An aspartate in a surface loop stands out at this site on the cyclophilin TM1367-like domain-containing protein of a Candidatus Bathyarchaeota archaeon, offering a negative charge beside largely uncharged strand residues. The binder is a nanobody (VHH) of 115 residues. All structures and binding outcomes described here are computed, not measured.

Target sequence: MSMDEFEIKIVSEGEELGRFIVKRGFSPRVFHALSNLLPKVGVVSIGNTYVCLNIGLKMGVEKFATDASMGDVGYSPYFQGLVFFTSASSEECRLIRTALIGRMLTPVERLKSLKDGAVVSVLRC

Starting nanobody: QLQLVESGGGLVQAGGSMRLSCAASRNIEDYQMGWHRQAPGKQRELVAKIMVLLPNYADSVKGRFTISRDNTKNTVYLQMNSLKVEDTAVYYCAARLFGESGTYWGQGTQVTVSS

A model of the two together, with the target as the first chain:
Amino acid sequence: MSMDEFEIKIVSEGEELGRFIVKRGFSPRVFHALSNLLPKVGVVSIGNTYVCLNIGLKMGVEKFATDASMGDVGYSPYFQGLVFFTSASSEECRLIRTALIGRMLTPVERLKSLKDGAVVSVLRC
Amino acid sequence: QLQLVESGGGLVQAGGSMRLSCAASRNIEDYQMGWHRQAPGKQRELVAKIMVLLPNYADSVKGRFTISRDNTKNTVYLQMNSLKVEDTAVYYCAARLFGESGTYWGQGTQVTVSS
């Protein structure tokens, strides 16, 4: 068993929409918080370069990214939630105060089927 | 609980401009605000939204429409320039509190673009 990473899945209406890996090395505090928090319900918000899931996670982070790439996964204290980048992001990534936490294991484009205000389940695998 | 009232619609010639307003019954600082439209025989579609920091637009209106908000007046605006006949629709203001799934809707304002 790896204590440095774990997988999380996103489920909507019984259908798995994606998986991502969270790594301790990106943000140890977010890693620890997520390992103890899940499962959670997330509420969807859609940005220009991302899909966000508000999971009510309030915490500070050590380091913010200046840029993100398609498939990067972050935490935003501004949204109290997980951020999934659907394209390259620089301005939005900085403005939402993104801490990178991992990467998608499945195509991030599948999350584009979600609509603002949709409710999903966030589960540890 | 939150009430939204649209105004500013009417008749305009193609190529013209129009500004819609949406007055909210309370402070909107913590809401994602947006405009949707519904043309006859079509489903309601997103036109523009503004979460805290940046606007997002439907491809069909990019470069022509601008969403803005004035939190001190609890009002959101849609500036529509270079209007086309296909922009004819009832325009609805929408609000969603971040972290909640429910949406509040206004009753709509008609925009008619004539050639």

Numbering runs sequentially along each chain and follows no antibody scheme. The aspartate is target D116, and in the starting model it meets binder Q32 of CDR1, K49 of CDR2 and R96 of CDR3. The rest of CDR2 extends across target N48, Y78 and F79 to the helical residues E92 and L95, while binder F98 rests against target N54 and F79. All substitutions are in the binder.

## Mutant 1: L54V/P55D/R96Q

L54 lies against target E92 and L95, and the P55 backbone hydrogen-bonds to target N48. R96 hydrogen-bonds to the target's S45 and V44 backbone, touches G117 and forms a salt bridge with D116. This mutant is predicted to be a weaker binder than the starting design. It cannot be placed reliably on the target. Losing the arginine's charge and reach is a plausible cause, although the three substitutions are not separated.

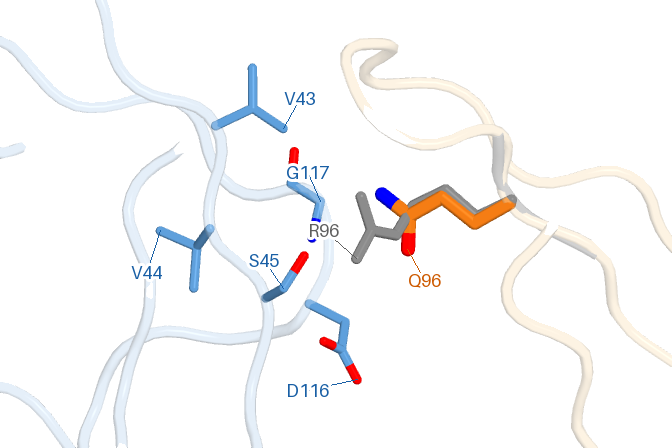
R96Q overlaid on the earlier pose, with the old side chain gray, the new one orange and target V43, V44, S45, D116 and G117 blue. These views use one predicted model apiece and draw its polar contacts as dashes; some don't hold up in repeat predictions, and the text doesn't count them.

## Mutant 2: T103W

T103, in CDR3, has no consistent contact with the target. The computed outcome of T103W is a loss of binding. The model finds no dependable arrangement for the complex, so contacts cannot explain why the large indole fares poorly in this sequence.

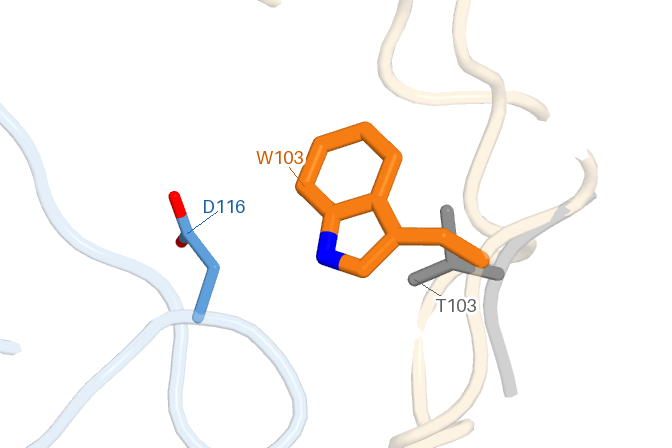
T103W overlaid on the earlier pose, near target D116.

## Mutant 3: S101A

S101, also in CDR3, grazes target V43, G117 and V119. Computed against the starting design, S101A is negative for binding. The mutant's position on the target is uncertain. Such slight contacts hardly account for the result, which may instead reflect a change in loop conformation.

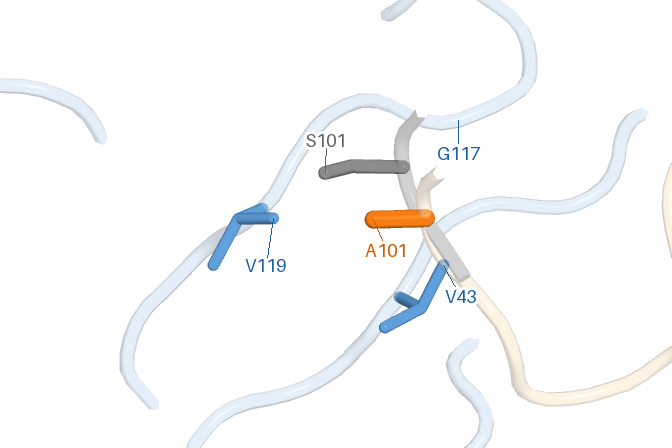
S101A with target V43, G117 and V119.

## Mutant 4: Q32R

Q32 hydrogen-bonds to target D116. Q32R weakens predicted binding, and no well-defined complex emerges. Arginine can pair with aspartate, but binder K49 and R96 already do so, and another long cation may crowd or repel them.

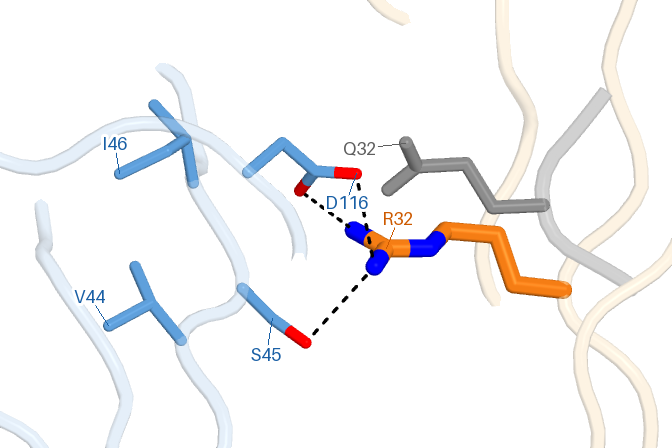
Q32R with target V44, S45, I46 and D116.

## Mutant 5: R96G

R96G removes the side chain that links target V44 and S45 with D116 and G117. If we introduce it, we see looser binding in the prediction. The nanobody no longer settles into a credible pose. Because this substitution stands alone, it suggests that the arginine's polar network helps hold the interface together.

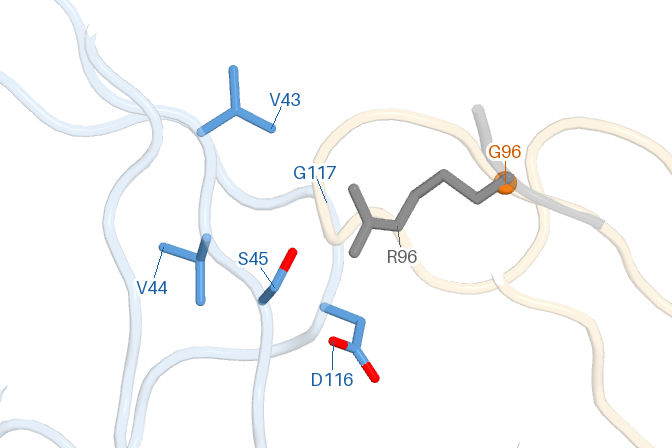
R96G overlaid on the earlier pose, with target V43, V44, S45, D116 and G117.

## Mutant 6: Q32Y/P55S/G99I

Q32 bonds to target D116, the P55 backbone bonds to target N48, and G99 brushes target V43 and N54. In predicted binding, the advantage goes to the starting design, which is still the best design so far. The mutant's placement is unresolved. Added bulk at 32 or 99 could be responsible, as could the loss of proline's rigidity.

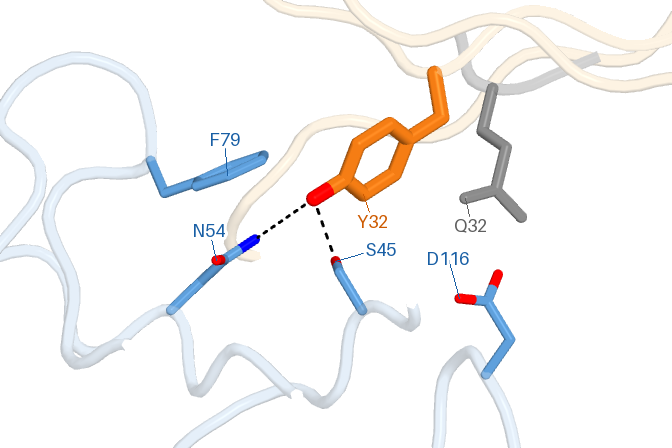
Q32Y with target S45, N54, F79 and D116.

## Mutant 7: L53E

L53, in CDR2, rests on target L95. The binder with L53E is predicted to be stronger than the best design so far, and the substitution is carried forward. E53 has no persistent partner in this model, so contacts do not explain the gain. A carboxylate may simply suit a partly exposed position better than leucine does.

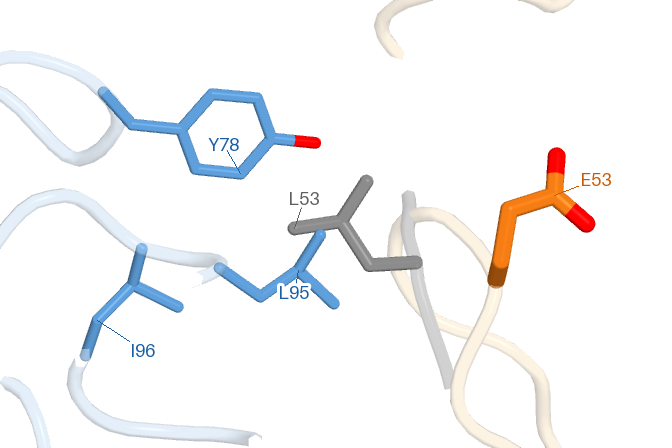
L53E with target Y78, L95 and I96.

## Mutant 8: V52L/G99S

V52 now touches target Y78 and L95, while G99 skims target V43 and N54. The modelled outcome of V52L/G99S is a gain in binding, and both substitutions are kept. L52 lies against target Y78, and S99 retains the glycine's faint contacts. Leucine may fit the aromatic ring better, or serine may restrain CDR3, but neither can be credited alone.

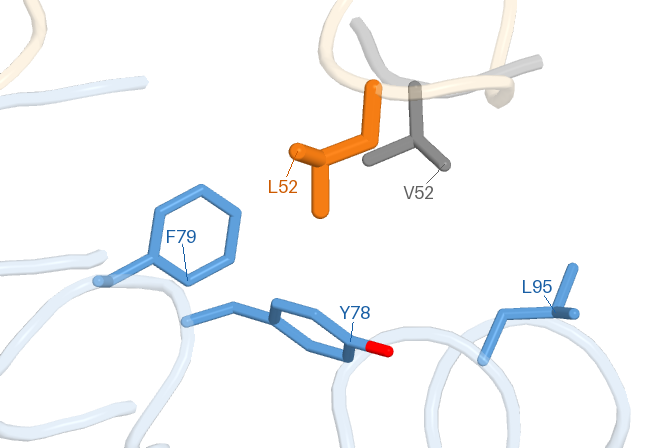
V52L with target Y78, F79 and L95.

## Mutant 9: T103W

T103 still lacks a regular target partner, but the binder now carries L53E/V52L/G99S. Computed against this design, T103W is positive for binding and is retained. W103 lies against target D116, where its broad ring may add buried surface and shelter the salt bridges. The same substitution was unfavorable in the starting design, so its value appears to depend on the surrounding sequence.

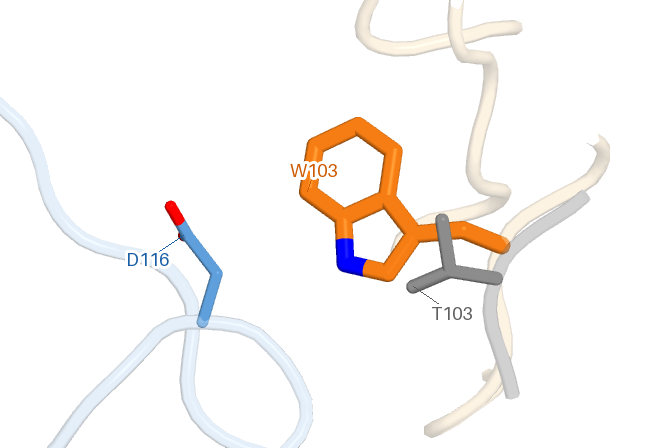
T103W beside target D116.

## Mutant 10: Q32R/L52I

Q32 here makes only glancing contact with target S45 and D116, and L52 sits against target Y78 and I96. Q32R/L52I greatly weakens predicted binding. R32 grazes target F79, I52 touches target Y78 and L95, and binder R96 loses its close packing with target D116. Since Q32R was also unfavorable alone, interference with R96 is a reasonable inference, though isoleucine may contribute.

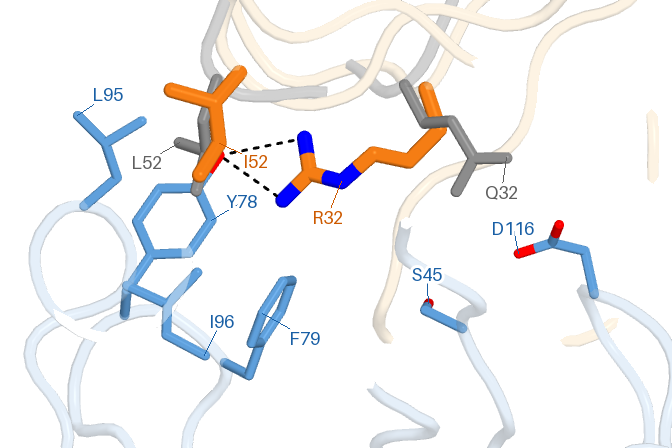
Q32R/L52I with target S45, Y78, F79, L95, I96 and D116.

## Mutant 11: K49S/P55N/S101A

K49 hydrogen-bonds to the backbone of target I46 and forms a salt bridge with target D116. The P55 backbone bonds to target N48, and S101 rests on target G117. If we introduce K49S/P55N/S101A, we see far looser computed binding, with no trustworthy pose. Serine has neither the length nor the charge of lysine, which probably matters, but S101A was already unfavorable alone and P55N may add to the cost.

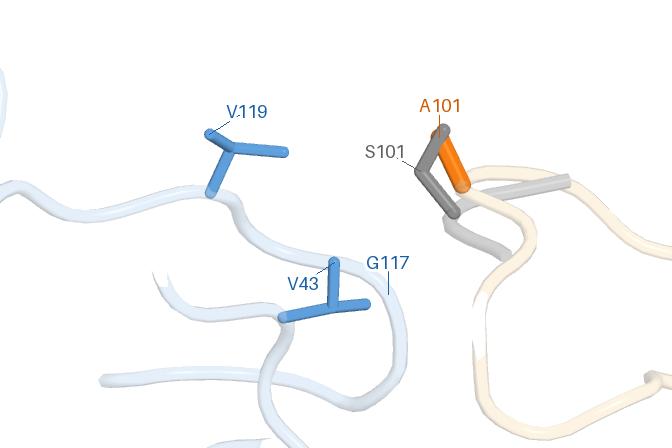
S101A overlaid on the earlier pose, with target V43, G117 and V119.

## Mutant 12: M51I/S101P/G102S

M51 contacts target I46, Y50 and F79, S101 contacts target G117, and G102 has no lasting partner. Against the best design so far, the predicted advantage goes to the mutant, and all three substitutions are carried forward. I51 keeps only target F79, P101 covers target G117 and V119, and S102 remains unengaged. Proline may stiffen CDR3 while offering a nonpolar surface to the valine, although its share of the gain is not isolated.

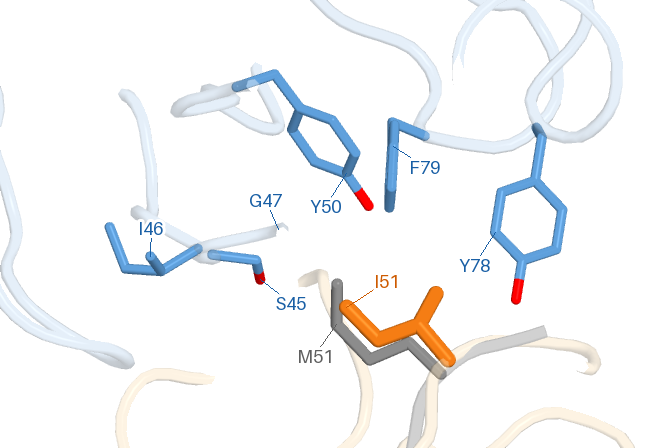
M51I with target S45, I46, G47, Y50, Y78 and F79.

## Mutant 13: K49I/N56G

K49 joins the target's I46 backbone and D116, while N56 lies against target N48 and hydrogen-bonds to it. The binder with K49I/N56G is predicted to be much weaker than the best design so far. No convincing complex is found. Neither new residue can make side-chain hydrogen bonds, so CDR2 has probably lost polar anchors at both positions.

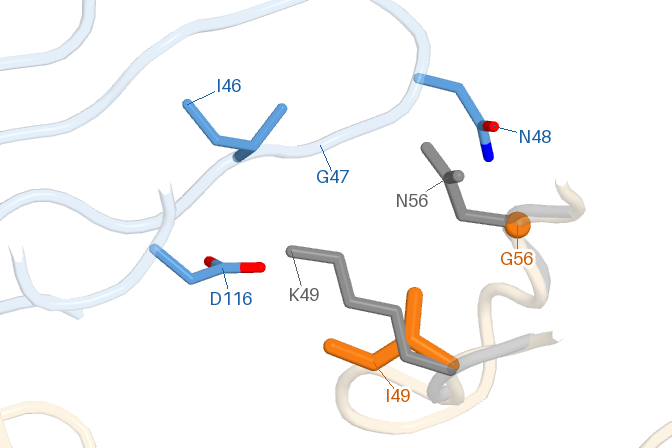
K49I/N56G overlaid on the earlier pose, with target I46, G47, N48 and D116.

## Mutant 14: E53D

In the best design so far, E53 has come to rest on target L95. The outcome of E53D is no real change in predicted binding, and glutamate stays. The shorter D53 only just reaches target L95, suggesting that this contact matters little when the negative charge is preserved.

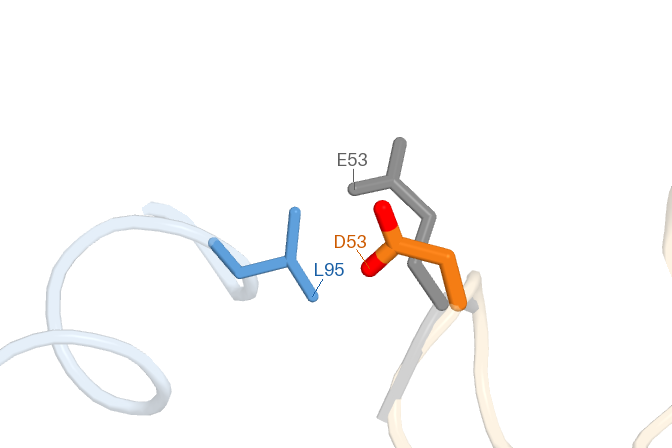
E53D beside target L95.

## Mutant 15: F98Y

F98, in CDR3, nestles among target S45, Y78 and F79. Computed against the best design so far, F98Y is negative for binding. Y98 keeps only target F79. Binder Q32 shifts its hydrogen bond from target S45 to D116, and R96 loses both its salt bridge and its packing with that aspartate. The added hydroxyl seems to fit poorly, displacing the ring and disturbing the neighboring polar network.

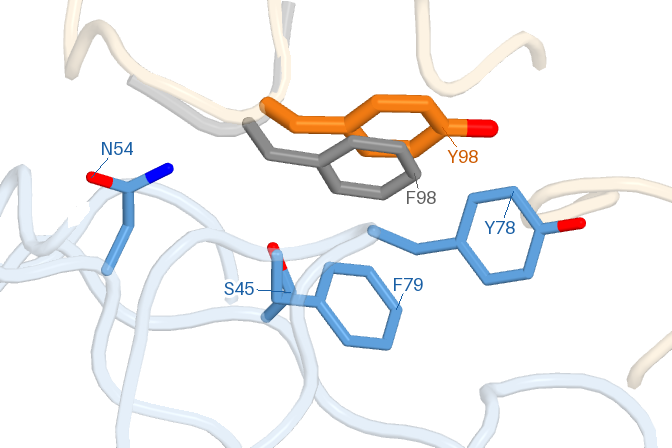
F98Y with target S45, N54, Y78 and F79.

## Mutant 16: I51L/N56H

I51 touches target F79, and N56 both touches and hydrogen-bonds to target N48. I51L/N56H weakens modelled binding. The new residues preserve these contacts, yet target S45 loses its hydrogen bond with binder Q32 and its contact with F98. Altered shapes in CDR2 may shift the seating of the other loops, though which substitution is responsible is unknown.

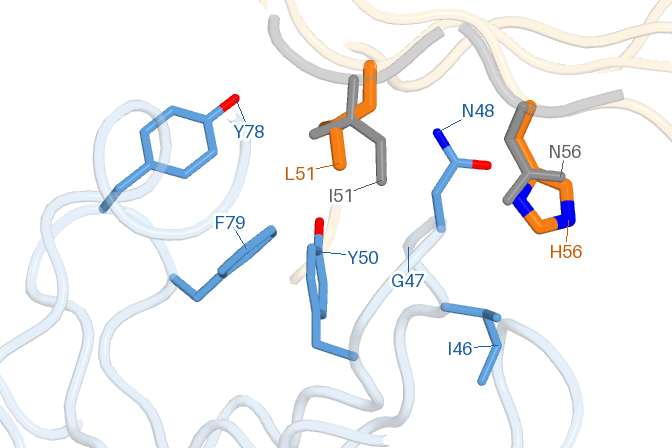
I51L/N56H with target I46, G47, N48, Y50, Y78 and F79.

## Mutant 17: F98E

F98E replaces the ring lying against target S45, Y78 and F79 with an acidic side chain. If we introduce it, the expected binding is much looser. E98 hydrogen-bonds to target S45 and still touches F79, but binder Q32 switches from target S45 to D116, against which R96 no longer packs. The new bond probably cannot repay the lost aromatic surface and the cost of partly burying a charge.

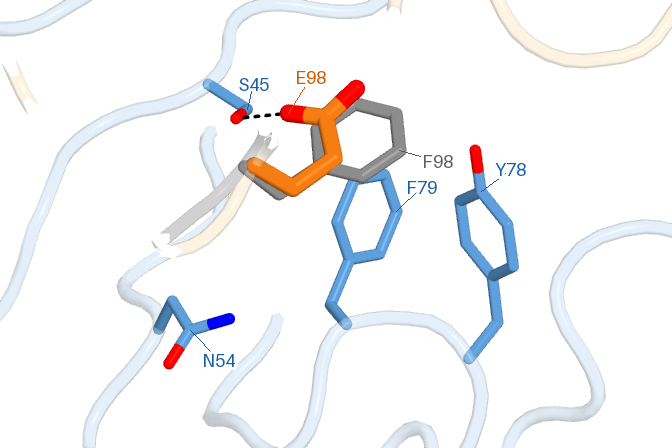
F98E with target S45, N54, Y78 and F79.

## Mutant 18: R96K

R96 still bonds to the target's V44 backbone and S45, pairs with D116 and touches G117. Comparing R96K with the best design so far gives a large predicted advantage to the existing design. K96 retains only the contact with target G117. Positive charge alone is apparently insufficient, probably because lysine cannot reproduce the flat, widely spaced hydrogen-bond donors of the guanidinium group.

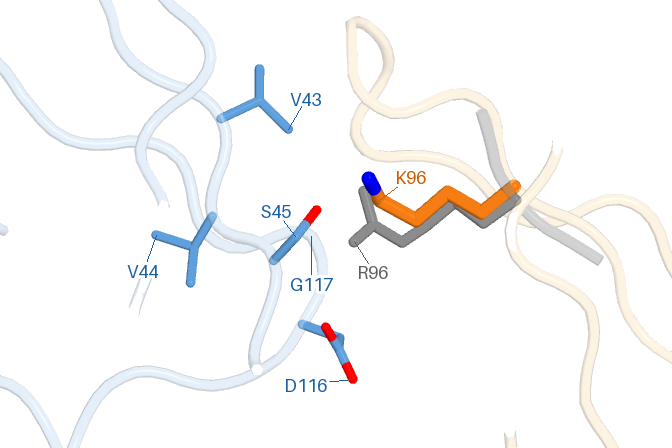
R96K with target V43, V44, S45, D116 and G117.

## The final design and the preferences of the site

The best design overall is mutant 12, which carries M51I/V52L/L53E/G99S/S101P/G102S/T103W relative to the start. Its predicted binding is far better than that of the starting nanobody, and its interface is modelled with confidence.

Final nanobody: QLQLVESGGGLVQAGGSMRLSCAASRNIEDYQMGWHRQAPGKQRELVAKIILELPNYADSVKGRFTISRDNTKNTVYLQMNSLKVEDTAVYYCAARLFSEPSWYWGQGTQVTVSS

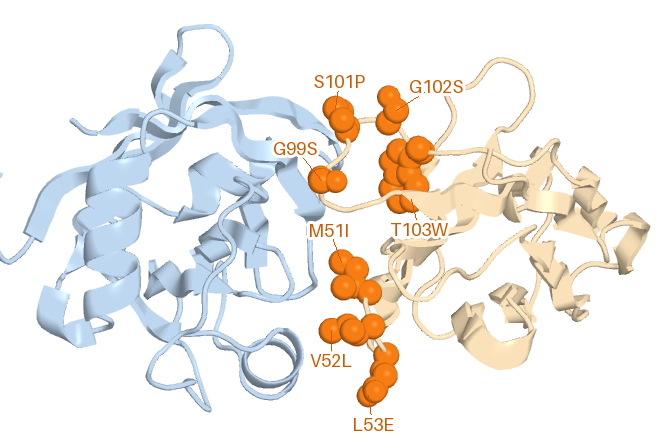
The final complex, with the target pale blue, the binder pale orange and the side chains that differ from the start as orange spheres.

The predictions favor a binder that preserves the polar network around target D116 and the V44 to I46 strand. Arginine at binder position 96 has the clearest support, since both glycine and lysine are unfavorable as single substitutions. Lysine at 49 links target D116 to the I46 backbone, and neutral glutamine at 32 bonds to target S45, while P55 and N56 hold target N48. The evidence for positions 49, 55 and 56 comes only from combined substitutions.

Around this network, the models favor closely fitted nonpolar surfaces: phenylalanine at 98 against target Y78 and F79, isoleucine at 51 against target F79, and leucine at 52 against target Y78 and L95. L54 covers the target helix, and either acidic residue serves at 53. In CDR3, proline at 101 meets target G117 and V119, and tryptophan at 103 meets target D116. Of these, I51, L52 and P101 were gained only in groups, and W103 helped only after other substitutions were in place.

The predictions argue against adding arginine at 32, placing alanine at 101, introducing a hydroxyl or a negative charge at 98, and stripping away the polar side chains at 49, 56 and 96. At the center of this site, even conservative exchanges such as R96K and F98Y are expected to cost binding.